Antibody replacements against the C825.05c PWI domain

A helical phenylalanine, within reach of both antibody chains, marks this site on the PWI domain of Schizosaccharomyces pombe protein C825.05c. The binder is an antibody Fv. All structures and binding outcomes here are computed, and none has been checked by experiment.

Target sequence: STKFPASYDTKVDMKKVNIEVLKPWIATRLNELIGFEDEVVINFVYGMLEEAVEASKTSDSQNESTLDPRKVQLNLTGFLESNATAFTEELWSLIISASQNQYGIPEKFILE

Starting design: VH: QITLKESGPTLVKPTQTLTLTCTVSGFSLTSYYVHWIRQPPGKALEWLGVIFKNGVAHYNAAFMSRLTITKDNSKNQVVLTMNNMDPVDTATYYCARGLIIGGAFDYWGQGTLVTVSS VL: DIQMTQSPSSLSASVGDRVTITCKASQDILDILAWYQQKPGKAPKLLIYDASKLQTGVPDRFSGSGYGTDFTFTISSLQPEDIATYFCQQYTISSVTFGQGTKLEIK

The predicted pose of the binder on its target:
């Protein structure tokens, strides 16, 4: 069985996350890991985030996350192989951080 | 009412190019993912590819040298083009809507049988 | 690609029986698995997604369970209209693959 970072157990209300500010980081980071721009992988990640945000707006359940980082990592393994864990862990950390402030922006991005 | 319908020729000759059109209704191609899947007679389903909401296509590696999937959002149409058809490509071709990215397929077209015969 | 292996390939049962079909993935797919029913001459119909979630409009005699590599599909009390071929499908975006199917017949 697959072992996942402990941070994946954190539940996130995706309505609180401004995914538009994440998109440039996602594109840049994926380009670094892949070595070129892969539009399929980039838009796949964007799509997962967009779906998760939309689902959180229509959900009556306040206790459920609409994005599962385990599934994000698994789906990305076919494109990124061993880099999928590093990317997903970094992305999830940014998502957690973004969900914890009023602007929906990761603290790292605010300090820059 | 969500529907998908495949249209195009039912008989092609070996080496010819197949073009199939999936016409959708009840949902927007800018909001959902549409896939092409085929089923050879008496055999398992084979996934061919997907067109993403933004028009980027992703293909099954086994077919990617021969496939192009495009769409026209204003016409509610997704188009499959498959080059260099061979009798082994005889199958019922389906378009389907993905329930989520990567696609459990919640709505399917009725399918169209394409026979490739010399 | 992720191989999906179904068991059994065919099955004969009586109305009212509990029917179980299994599906094994060649690698961990978490719960990214669906089950379909396909009647002759028809498109597949989605019954179960995310391994255990019942699709809208599907009778609750159909159920699914499993996580990781081993998955089970169950019909709790077989009905005459359940004659069909049943398929599992994994749906990671890098590849989508289907099981070979289980043909279910009524005795």
């Amino acid at each position: 069985s697959t072992k996942f970072p402990a941070s994946y157990d954190t539940k996130v209300d995706m309505k609180k996350v401004n995914i538009e500010v994440l998109k440039p980081w996602i594109a840049t980071r994926l380009n670094e890991l892949i070595g070129f721009e892969d539009e399929v992988v980039i838009n796949f990640v964007y799509g997962m985030l967009e779906e998760a945000v939309e689902a959180s707006k229509t959900s009556d359940s306040q206790n459920e996350s609409t994005l599962d980082p385990r599934k994000v990592q698994l789906n990305l393994t076919g494109f990124l192989e061993s880099n999928a864990t590093a990317f997903t862990e970094e992305l999830w950390s940014l998502i957690i951080s973004a969900s914890q402030n009023q602007y929906g922006i990761p603290e790292k991005f605010i300090l820059e | 009412q969500i529907t998908l319908k495949e249209s195009g020729p039912t008989l092609v000759k070996p080496t010819q190019t197949l073009t199939l059109t999936c016409t959708v209704s009840g949902f927007s191609l800018t909001s959902y993912y549409v896939h092409w899947i085929r089923q050879p007679p008496g055999k398992a389903l084979e996934w061919l590819g997907v067109i993403f909401k933004n028009g980027v296509a992703h293909y099954n590696a086994a077919f990617m040298s021969r496939l192009t999937i495009t769409k026209d959002n204003s016409k509610n149409q997704v188009v499959l083009t498959m080059n260099n058809m061979d009798p082994v490509d005889t199958a019922t071709y389906y378009c389907a809507r993905g329930l989520i990215i990567g696609g459990a397929f919640d709505y399917w077209g009725q399918g169209t049988l394409v026979t490739v015969s010399s | 690609d992720i191989q999906m292996t179904q068991s059994p390939s065919s099955l004969s049962a009586s109305v009212g029986d509990r029917v179980t079909i299994t599906c094994k993935a060649s690698q961990d797919i978490l719960d990214i698995l669906a089950w379909y029913q396909q009647k002759p001459g028809k498109a597949p119909k989605l019954l179960i997604y995310d391994a255990s979630k019942l699709q809208t409009g599907v009778p609750d005699r159909f159920s699914g369970s499993g996580y990781g590599t081993d998955f089970t599909f169950t019909i709790s009390s077989l009905q005459p209209e359940d004659i069909a071929t049943y398929f599992c499908q994994q749906y990671t975006i890098s590849s989508v693959t289907f099981g070979q199917g289980t043909k279910l017949e009524i005795k």

Numbering is sequential along each chain. Binder residues are marked heavy or light, and unmarked residues belong to the target.

That phenylalanine, Phe44, starts out against heavy Phe52, heavy Ile101 and light Ile93. CDR-H2 covers Glu39, Val40 and Asn43, CDR-H3 reaches Met48 and Glu51, CDR-L1 lies over Lys71 and Leu74, and CDR-L3 meets Asn75 and Phe79. Each trial is built on, and compared with, the working design, meaning the best so far.

Trial 1. Heavy Val56→Arg, heavy Ile101→His and light Asp28→Asn, computed against the working design, are negative for binding. Heavy Arg56 gains a salt bridge to Glu39, but light Asn28 loses the hydrogen bond to Thr2. The backbone bond to Glu51 shifts from heavy position 101 to heavy Ile100, while heavy Phe52 leaves Asn43 and Phe44. The losses may outweigh the gains, and the set is dropped.

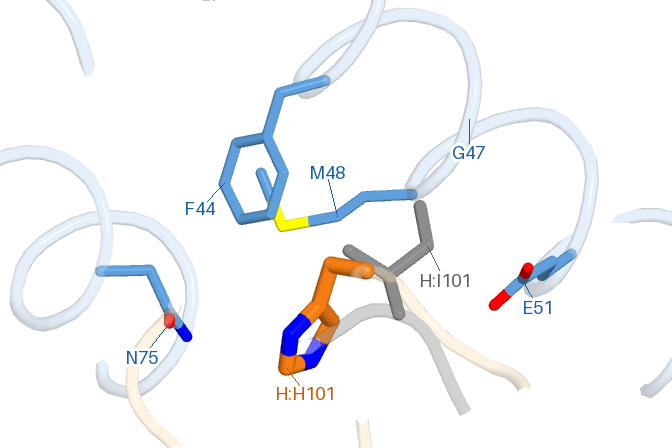
Heavy Ile101→His near Phe44, Met48 and Glu51, with the old side chain gray, the new one orange and target residues blue. Only one of the repeated predictions is pictured each time, with dashes for its possible hydrogen bonds; the text goes by what most predictions agree on, which may be fewer bonds.

Trial 2. Heavy Tyr33→Ala, heavy Val56→Lys and light Asp31→Glu have a predicted effect that is unfavorable for binding. Heavy Lys56 trades contact with Val40 for a salt bridge to Glu39. Heavy Ala33 in CDR-H1 falls short of the target, and heavy Ile101 releases Glu51. Light Glu31 still pairs with Lys71 but nears the like-charged Asp68. None is kept.

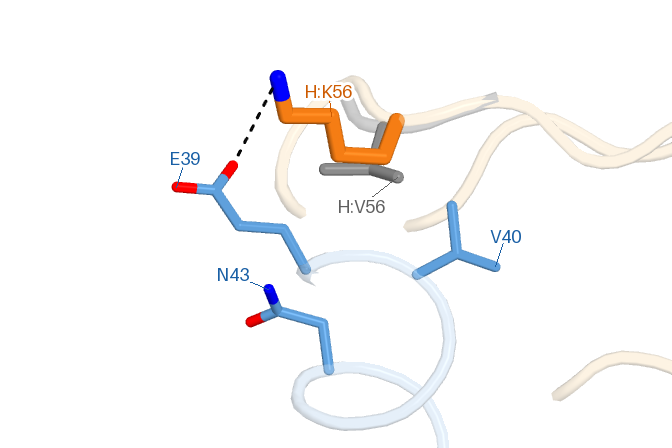
Heavy Val56→Lys with target Glu39, Val40 and Asn43.

Trial 3. According to the prediction, heavy Tyr33→Leu, heavy Val56→Lys and light Ile93→Tyr make the binder no better or worse at holding the target. Heavy Lys56 again pairs with Glu39 at the expense of Val40, and heavy Leu33 makes no lasting contact. Light Tyr93 retains Phe44 and the backbone bond to Asn75 but leaves Phe79. The working design stands.

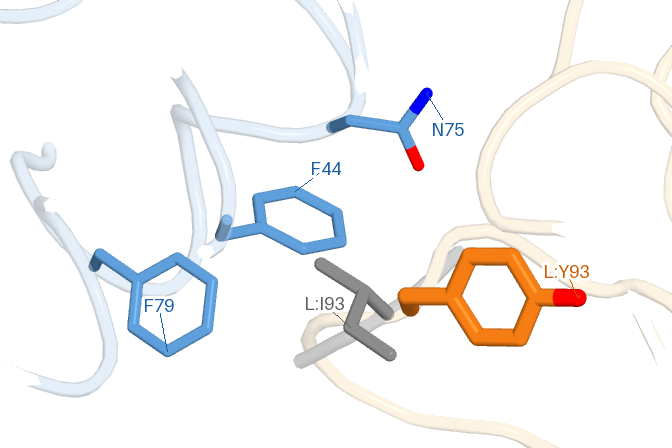
Light Ile93→Tyr with target Phe44, Asn75 and Phe79.

Trial 4. For the light Asp31→Glu variant, the modelled interface binds no differently. The longer CDR-L1 side chain keeps its salt bridge and now rests against Lys71, but it also approaches Asp68. Added contact and charge repulsion may cancel, and the aspartate stays.

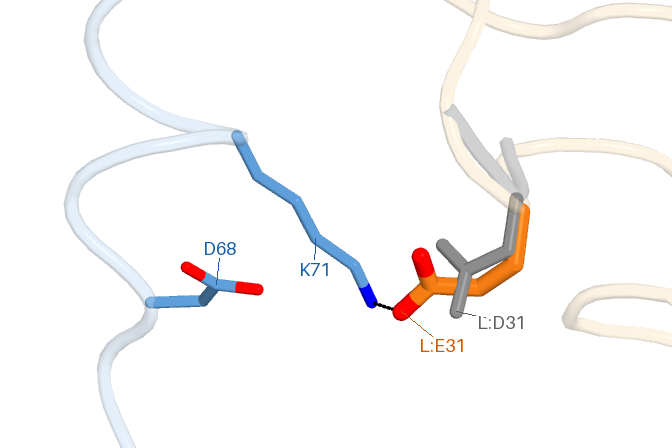
Light Asp31→Glu with target Asp68 and Lys71.

Trial 5. Predicted affinity following light Asp50→Glu is maintained relative to the working design. Either acid at this CDR-L2 position only grazes Lys71, so the extra length apparently has little to offer. The replacement is not kept.

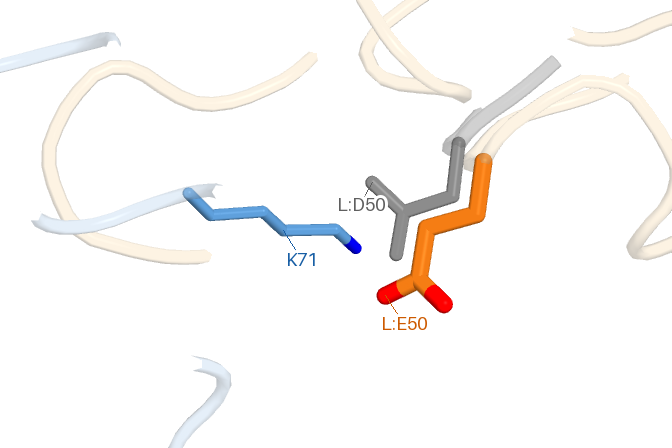
Light Asp50→Glu with target Lys71.

Trial 6. Heavy His58→Val, computed against the working design, is negative for binding. The CDR-H2 histidine lies against both Val40 and Phe79, whereas valine scarcely reaches either. This lone replacement suggests that reach matters more here than hydrophobicity alone. Histidine stays.

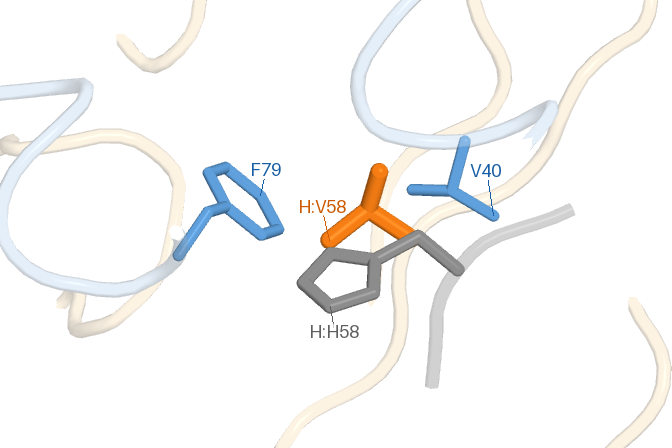
Heavy His58→Val with target Val40 and Phe79.

Trial 7. Heavy Asn54→Gln, light Leu30→His and light Ile32→Gln have an unfavorable predicted effect on binding. Heavy Gln54 loses the hydrogen bond to Asn43. Light His30 bonds to Asp68 but gives up the hydrophobic Phe4 and Leu74, while light Gln32 adds a bond to Asn75. The new polar contacts seem not to cover the losses, and all three replacements are dropped.

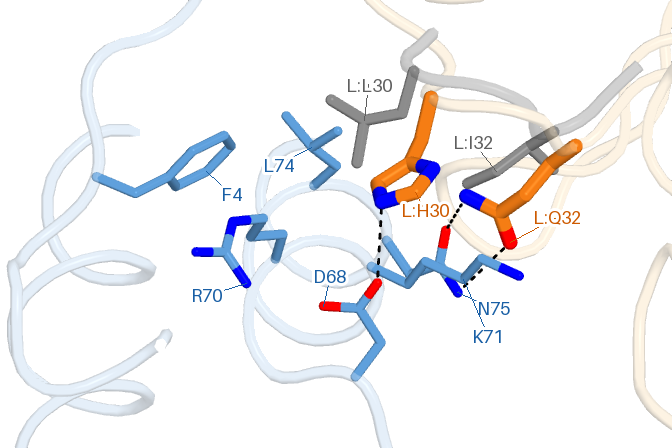
Light Leu30→His and light Ile32→Gln with target Phe4, Asp68, Lys71, Leu74 and Asn75.

Trial 8. According to the prediction, heavy Tyr33→Lys, heavy His58→Val and heavy Ile101→Tyr make the binder far worse at holding the target. Heavy Lys33 finds no stable partner, heavy Val58 misses Phe79, and heavy Tyr101 loses Phe44 and the backbone bond to Glu51. Heavy Phe52 also leaves Phe44. Poorer coverage of both target phenylalanines may explain the large drop. Nothing carries forward.

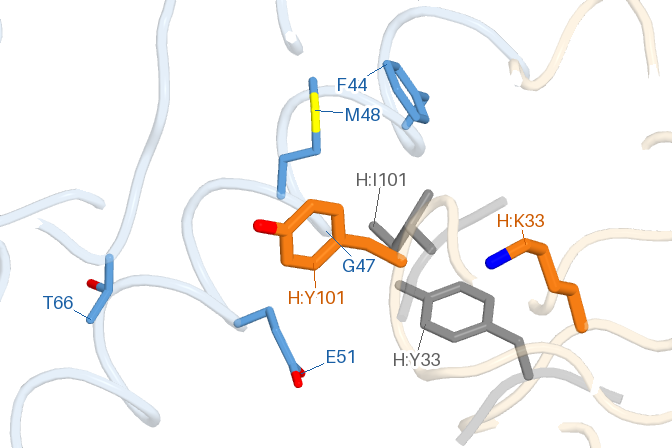
Heavy Ile101→Tyr and heavy Tyr33→Lys with target Phe44, Met48 and Glu51.

Trial 9. For the variant with heavy Ile100→Leu, light Ile32→Glu and light Val96→Ile, the modelled interface binds better. Heavy Leu100 settles against Glu51, which isoleucine only brushes. Light Glu32 keeps contact with Lys71, a plausible neighbor for an acid, and adds a hydrogen bond to Asn75. Light position 96 stays off the target. The contributions cannot be separated, and all three enter the working design.

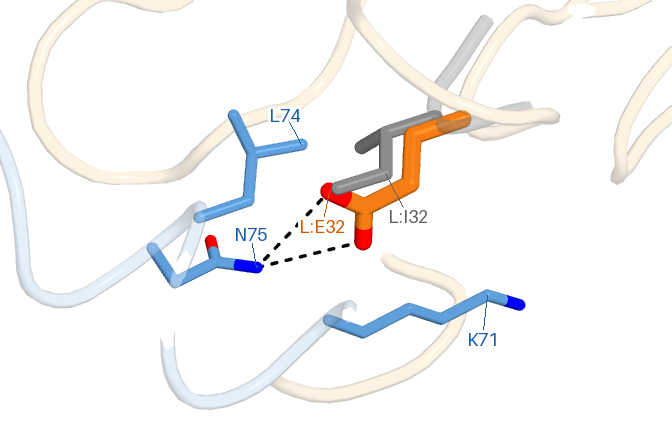
Light Ile32→Glu with target Lys71, Leu74 and Asn75.

Trial 10. Predicted affinity following heavy His58→Trp is maintained. The larger ring keeps Val40 and Phe79 and extends to Phe44, but light Ile93 loses Phe44 and heavy Val56 loses Val40. Hydrophobic contact seems merely redistributed, and histidine remains.

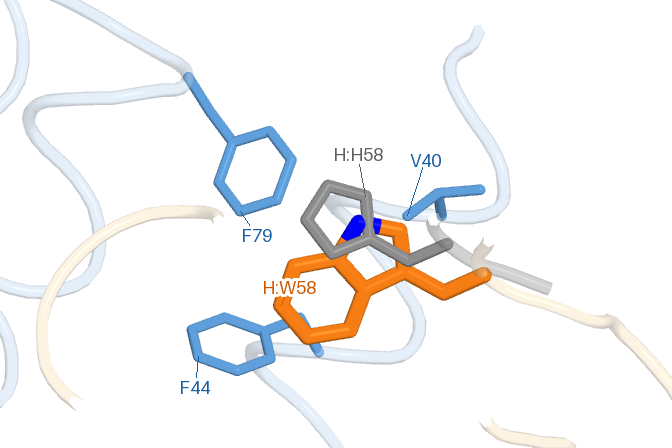
Heavy His58→Trp with target Val40, Phe44 and Phe79.

Trial 11. Heavy Leu99→Lys, heavy Ile101→Tyr and light Asp28→Gln, computed against the working design, are slightly negative for binding. Heavy Tyr101 keeps Met48 and the backbone bond to Glu51 while reaching Leu67, Lys71 and the Asp68 backbone. Heavy Lys99 has no steady partner, and light Gln28 forfeits hydrogen bonding to Thr2, which may offset those gains. The set is dropped.

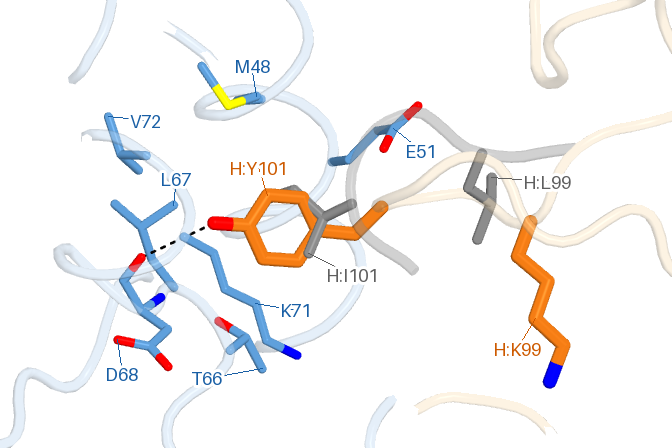
Heavy Ile101→Tyr and heavy Leu99→Lys with target Met48, Glu51, Leu67, Asp68 and Lys71.

Trial 12. Light Ile93→Tyr has a slightly favorable predicted effect on binding. Unlike in trial 3, the tyrosine lies against Leu74 and Thr77, leaving Phe44 and Phe79 while keeping its backbone bond to Asn75. Neighboring light Ser94 gives up Gly78 but picks up Phe44 and its own backbone bond to Asn75, so the gain may come from a resettled CDR-L3. The replacement is kept.

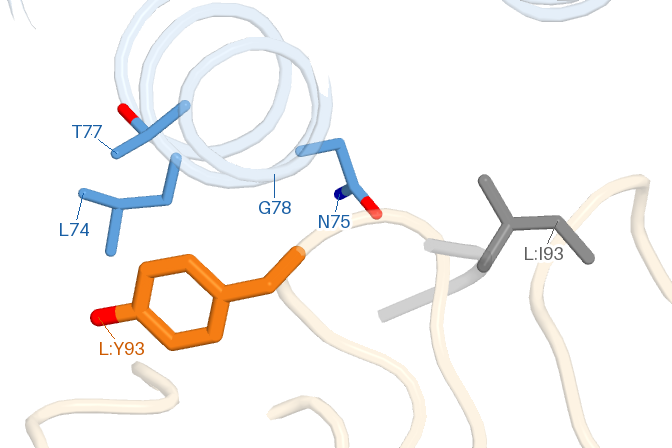
Light Ile93→Tyr with target Leu74, Asn75, Thr77 and Gly78, the old binder superposed on the new pose.

Trial 13. According to the prediction, light Lys53→Thr leaves the binder no better or worse at holding the target. Neither side chain at this CDR-L2 position engages it, and contacts shuffle within CDR-H3 without evident benefit. Lysine stays.

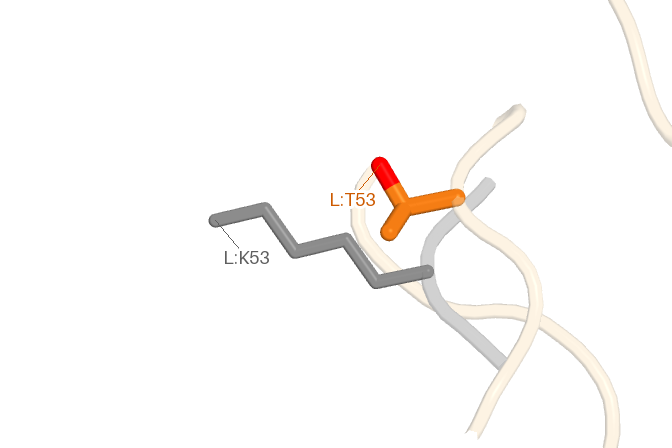
Light Lys53→Thr, with no target residue near enough to draw.

Trial 14. For the heavy Ala104→Pro variant, the modelled interface binds no differently. This CDR-H3 position makes no lasting target contact either way. The loop appears to tolerate the more rigid proline, although heavy Ile101 loses its packing with Glu51. The working design is unchanged.

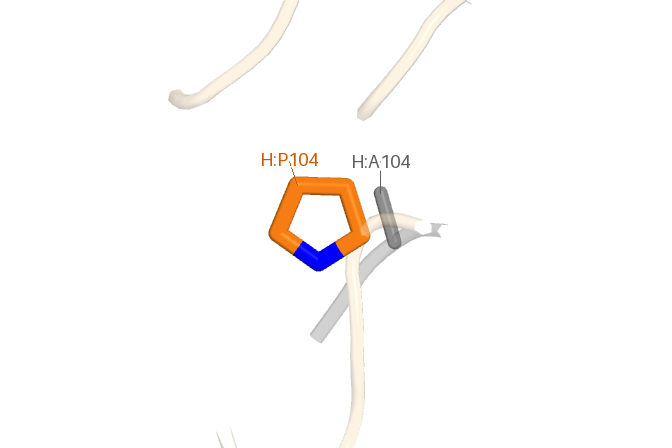
Heavy Ala104→Pro, with no target residue within drawing range.

Trial 15. Predicted affinity following light Tyr93→His decreases. Histidine stays against Leu74 and bonds to its backbone, but loses Thr77 and the backbone bond to Asn75. The smaller, more polar ring probably fills this surface less well. Tyrosine is retained.

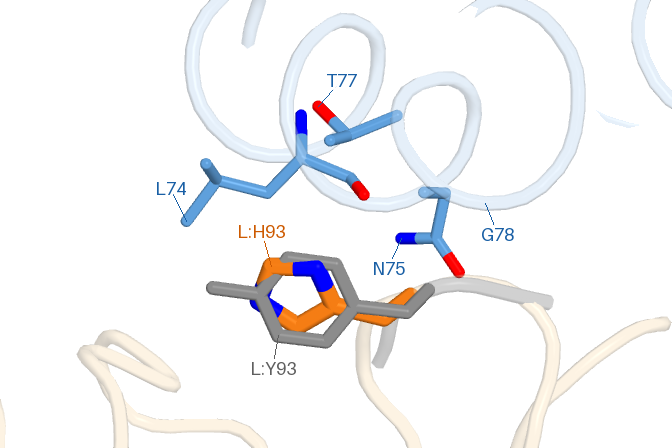
Light Tyr93→His with target Leu74, Asn75, Thr77 and Gly78.

Trial 16. Heavy Gly102→Val, heavy Ala104→Pro and light Tyr93→Ile, computed against the working design, are slightly positive for binding. Heavy Val102 meets Phe44 and Asn75, where glycine has no side chain to offer, and heavy Pro104 remains off the target. Light Ile93 returns to Phe44 and Phe79, although backbone bonding from CDR-L3 to Asn75 is lost. Valine is a plausible source of the gain but is not tested alone. All three carry forward.

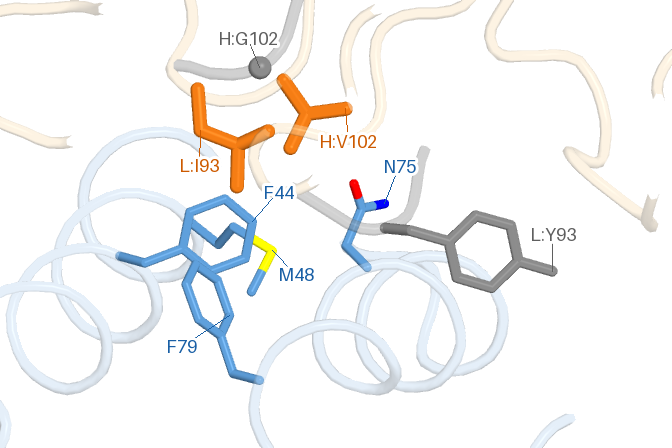
Light Tyr93→Ile and heavy Gly102→Val with target Phe44, Met48, Asn75 and Phe79, the old binder superposed on the new pose.

Trial 17. Heavy Asn54→Ser, light Asp28→Ser and light Asp31→Glu have a neutral predicted effect on binding. Heavy Ser54 preserves the hydrogen bond to Asn43, light Ser28 loses the one to Thr2, and light Glu31 again pairs with Lys71 close to Asp68. Gains elsewhere, including a backbone bond from light Ile93 to Asn75, may compensate. None is adopted.

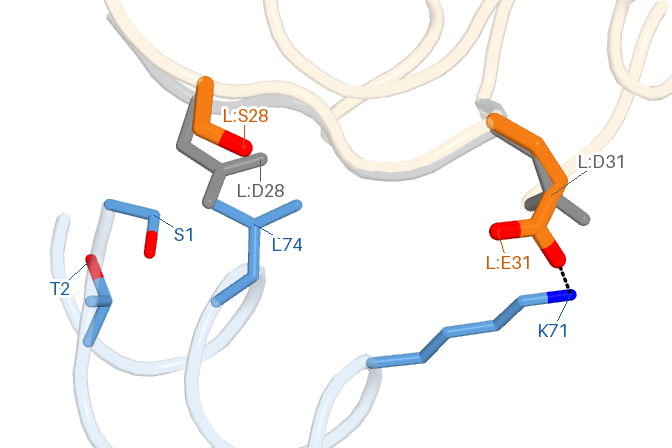
Light Asp31→Glu and light Asp28→Ser with target Ser1, Thr2, Lys71 and Leu74.

Trial 18. Predicted affinity following heavy Gly98→Ala, heavy Leu99→Val and heavy Ile101→Val is maintained. Heavy Val101 preserves the isoleucine's contacts, including the backbone bond to Glu51, and adds Gly47. The other two positions have little or no contact before or after. A smaller branched side chain appears sufficient, and the working design stands.

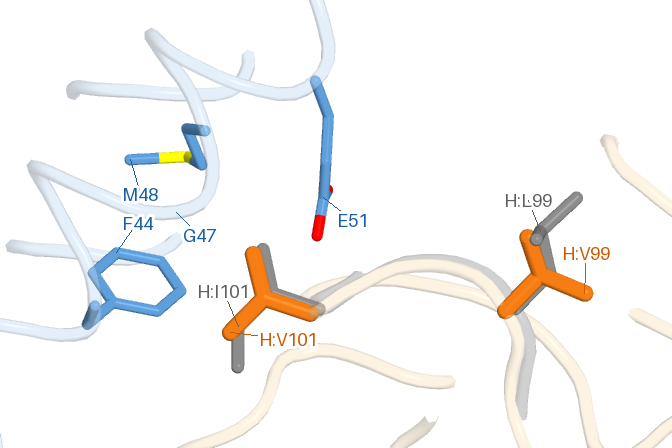
Heavy Ile101→Val and heavy Leu99→Val with target Phe44, Gly47, Met48 and Glu51.

The best design overall comes from trial 16. It differs from the start by heavy Ile100→Leu, heavy Gly102→Val, heavy Ala104→Pro, light Ile32→Glu and light Val96→Ile. It is predicted to bind far better than the starting design, with a confidently modelled interface.

Final design: VH: QITLKESGPTLVKPTQTLTLTCTVSGFSLTSYYVHWIRQPPGKALEWLGVIFKNGVAHYNAAFMSRLTITKDNSKNQVVLTMNNMDPVDTATYYCARGLLIVGPFDYWGQGTLVTVSS VL: DIQMTQSPSSLSASVGDRVTITCKASQDILDELAWYQQKPGKAPKLLIYDASKLQTGVPDRFSGSGYGTDFTFTISSLQPEDIATYFCQQYTISSITFGQGTKLEIK

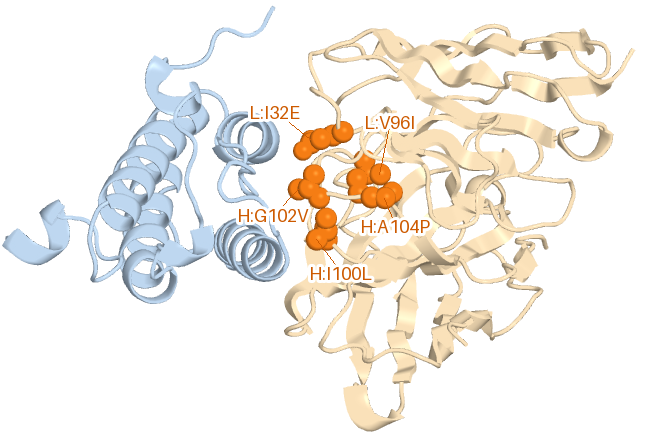
The final complex, with the target pale blue, the binder pale orange and side chains that differ from the start as orange spheres.

The predictions favor hydrophobic cover over Val40, Phe44, Met48 and Phe79. Branched side chains supply much of it: isoleucine or valine at heavy 101, valine at heavy 102 and isoleucine at light 93, where tyrosine offers an alternative fit against Leu74 and Thr77. Heavy 58 does best with a ring that spans Val40 and Phe79, either histidine or tryptophan. Heavy Val56 adds cover on Val40, heavy Leu100 rests against Glu51, and light Leu30 links Phe4 and Leu74.

Around this patch, the favored designs supply polar partners: asparagine or serine at heavy 54 for Asn43, an acid at light 31 for Lys71, and glutamate at light 32 for Asn75. Glu51 is met by heavy Tyr33, heavy Lys53 and the backbone of heavy 101. The bond from light Asp28 to Thr2 appears dispensable in at least one combination.

The clearest things to avoid are valine at heavy 58 and histidine at light 93, each of which lowers predicted binding on its own. Rings at heavy 101, glutamine at heavy 54 and histidine at light 30 appear only in losing combinations, so the case against them is less certain. A positive charge at heavy 56 pairs with Glu39, yet no variant carrying one improves predicted binding.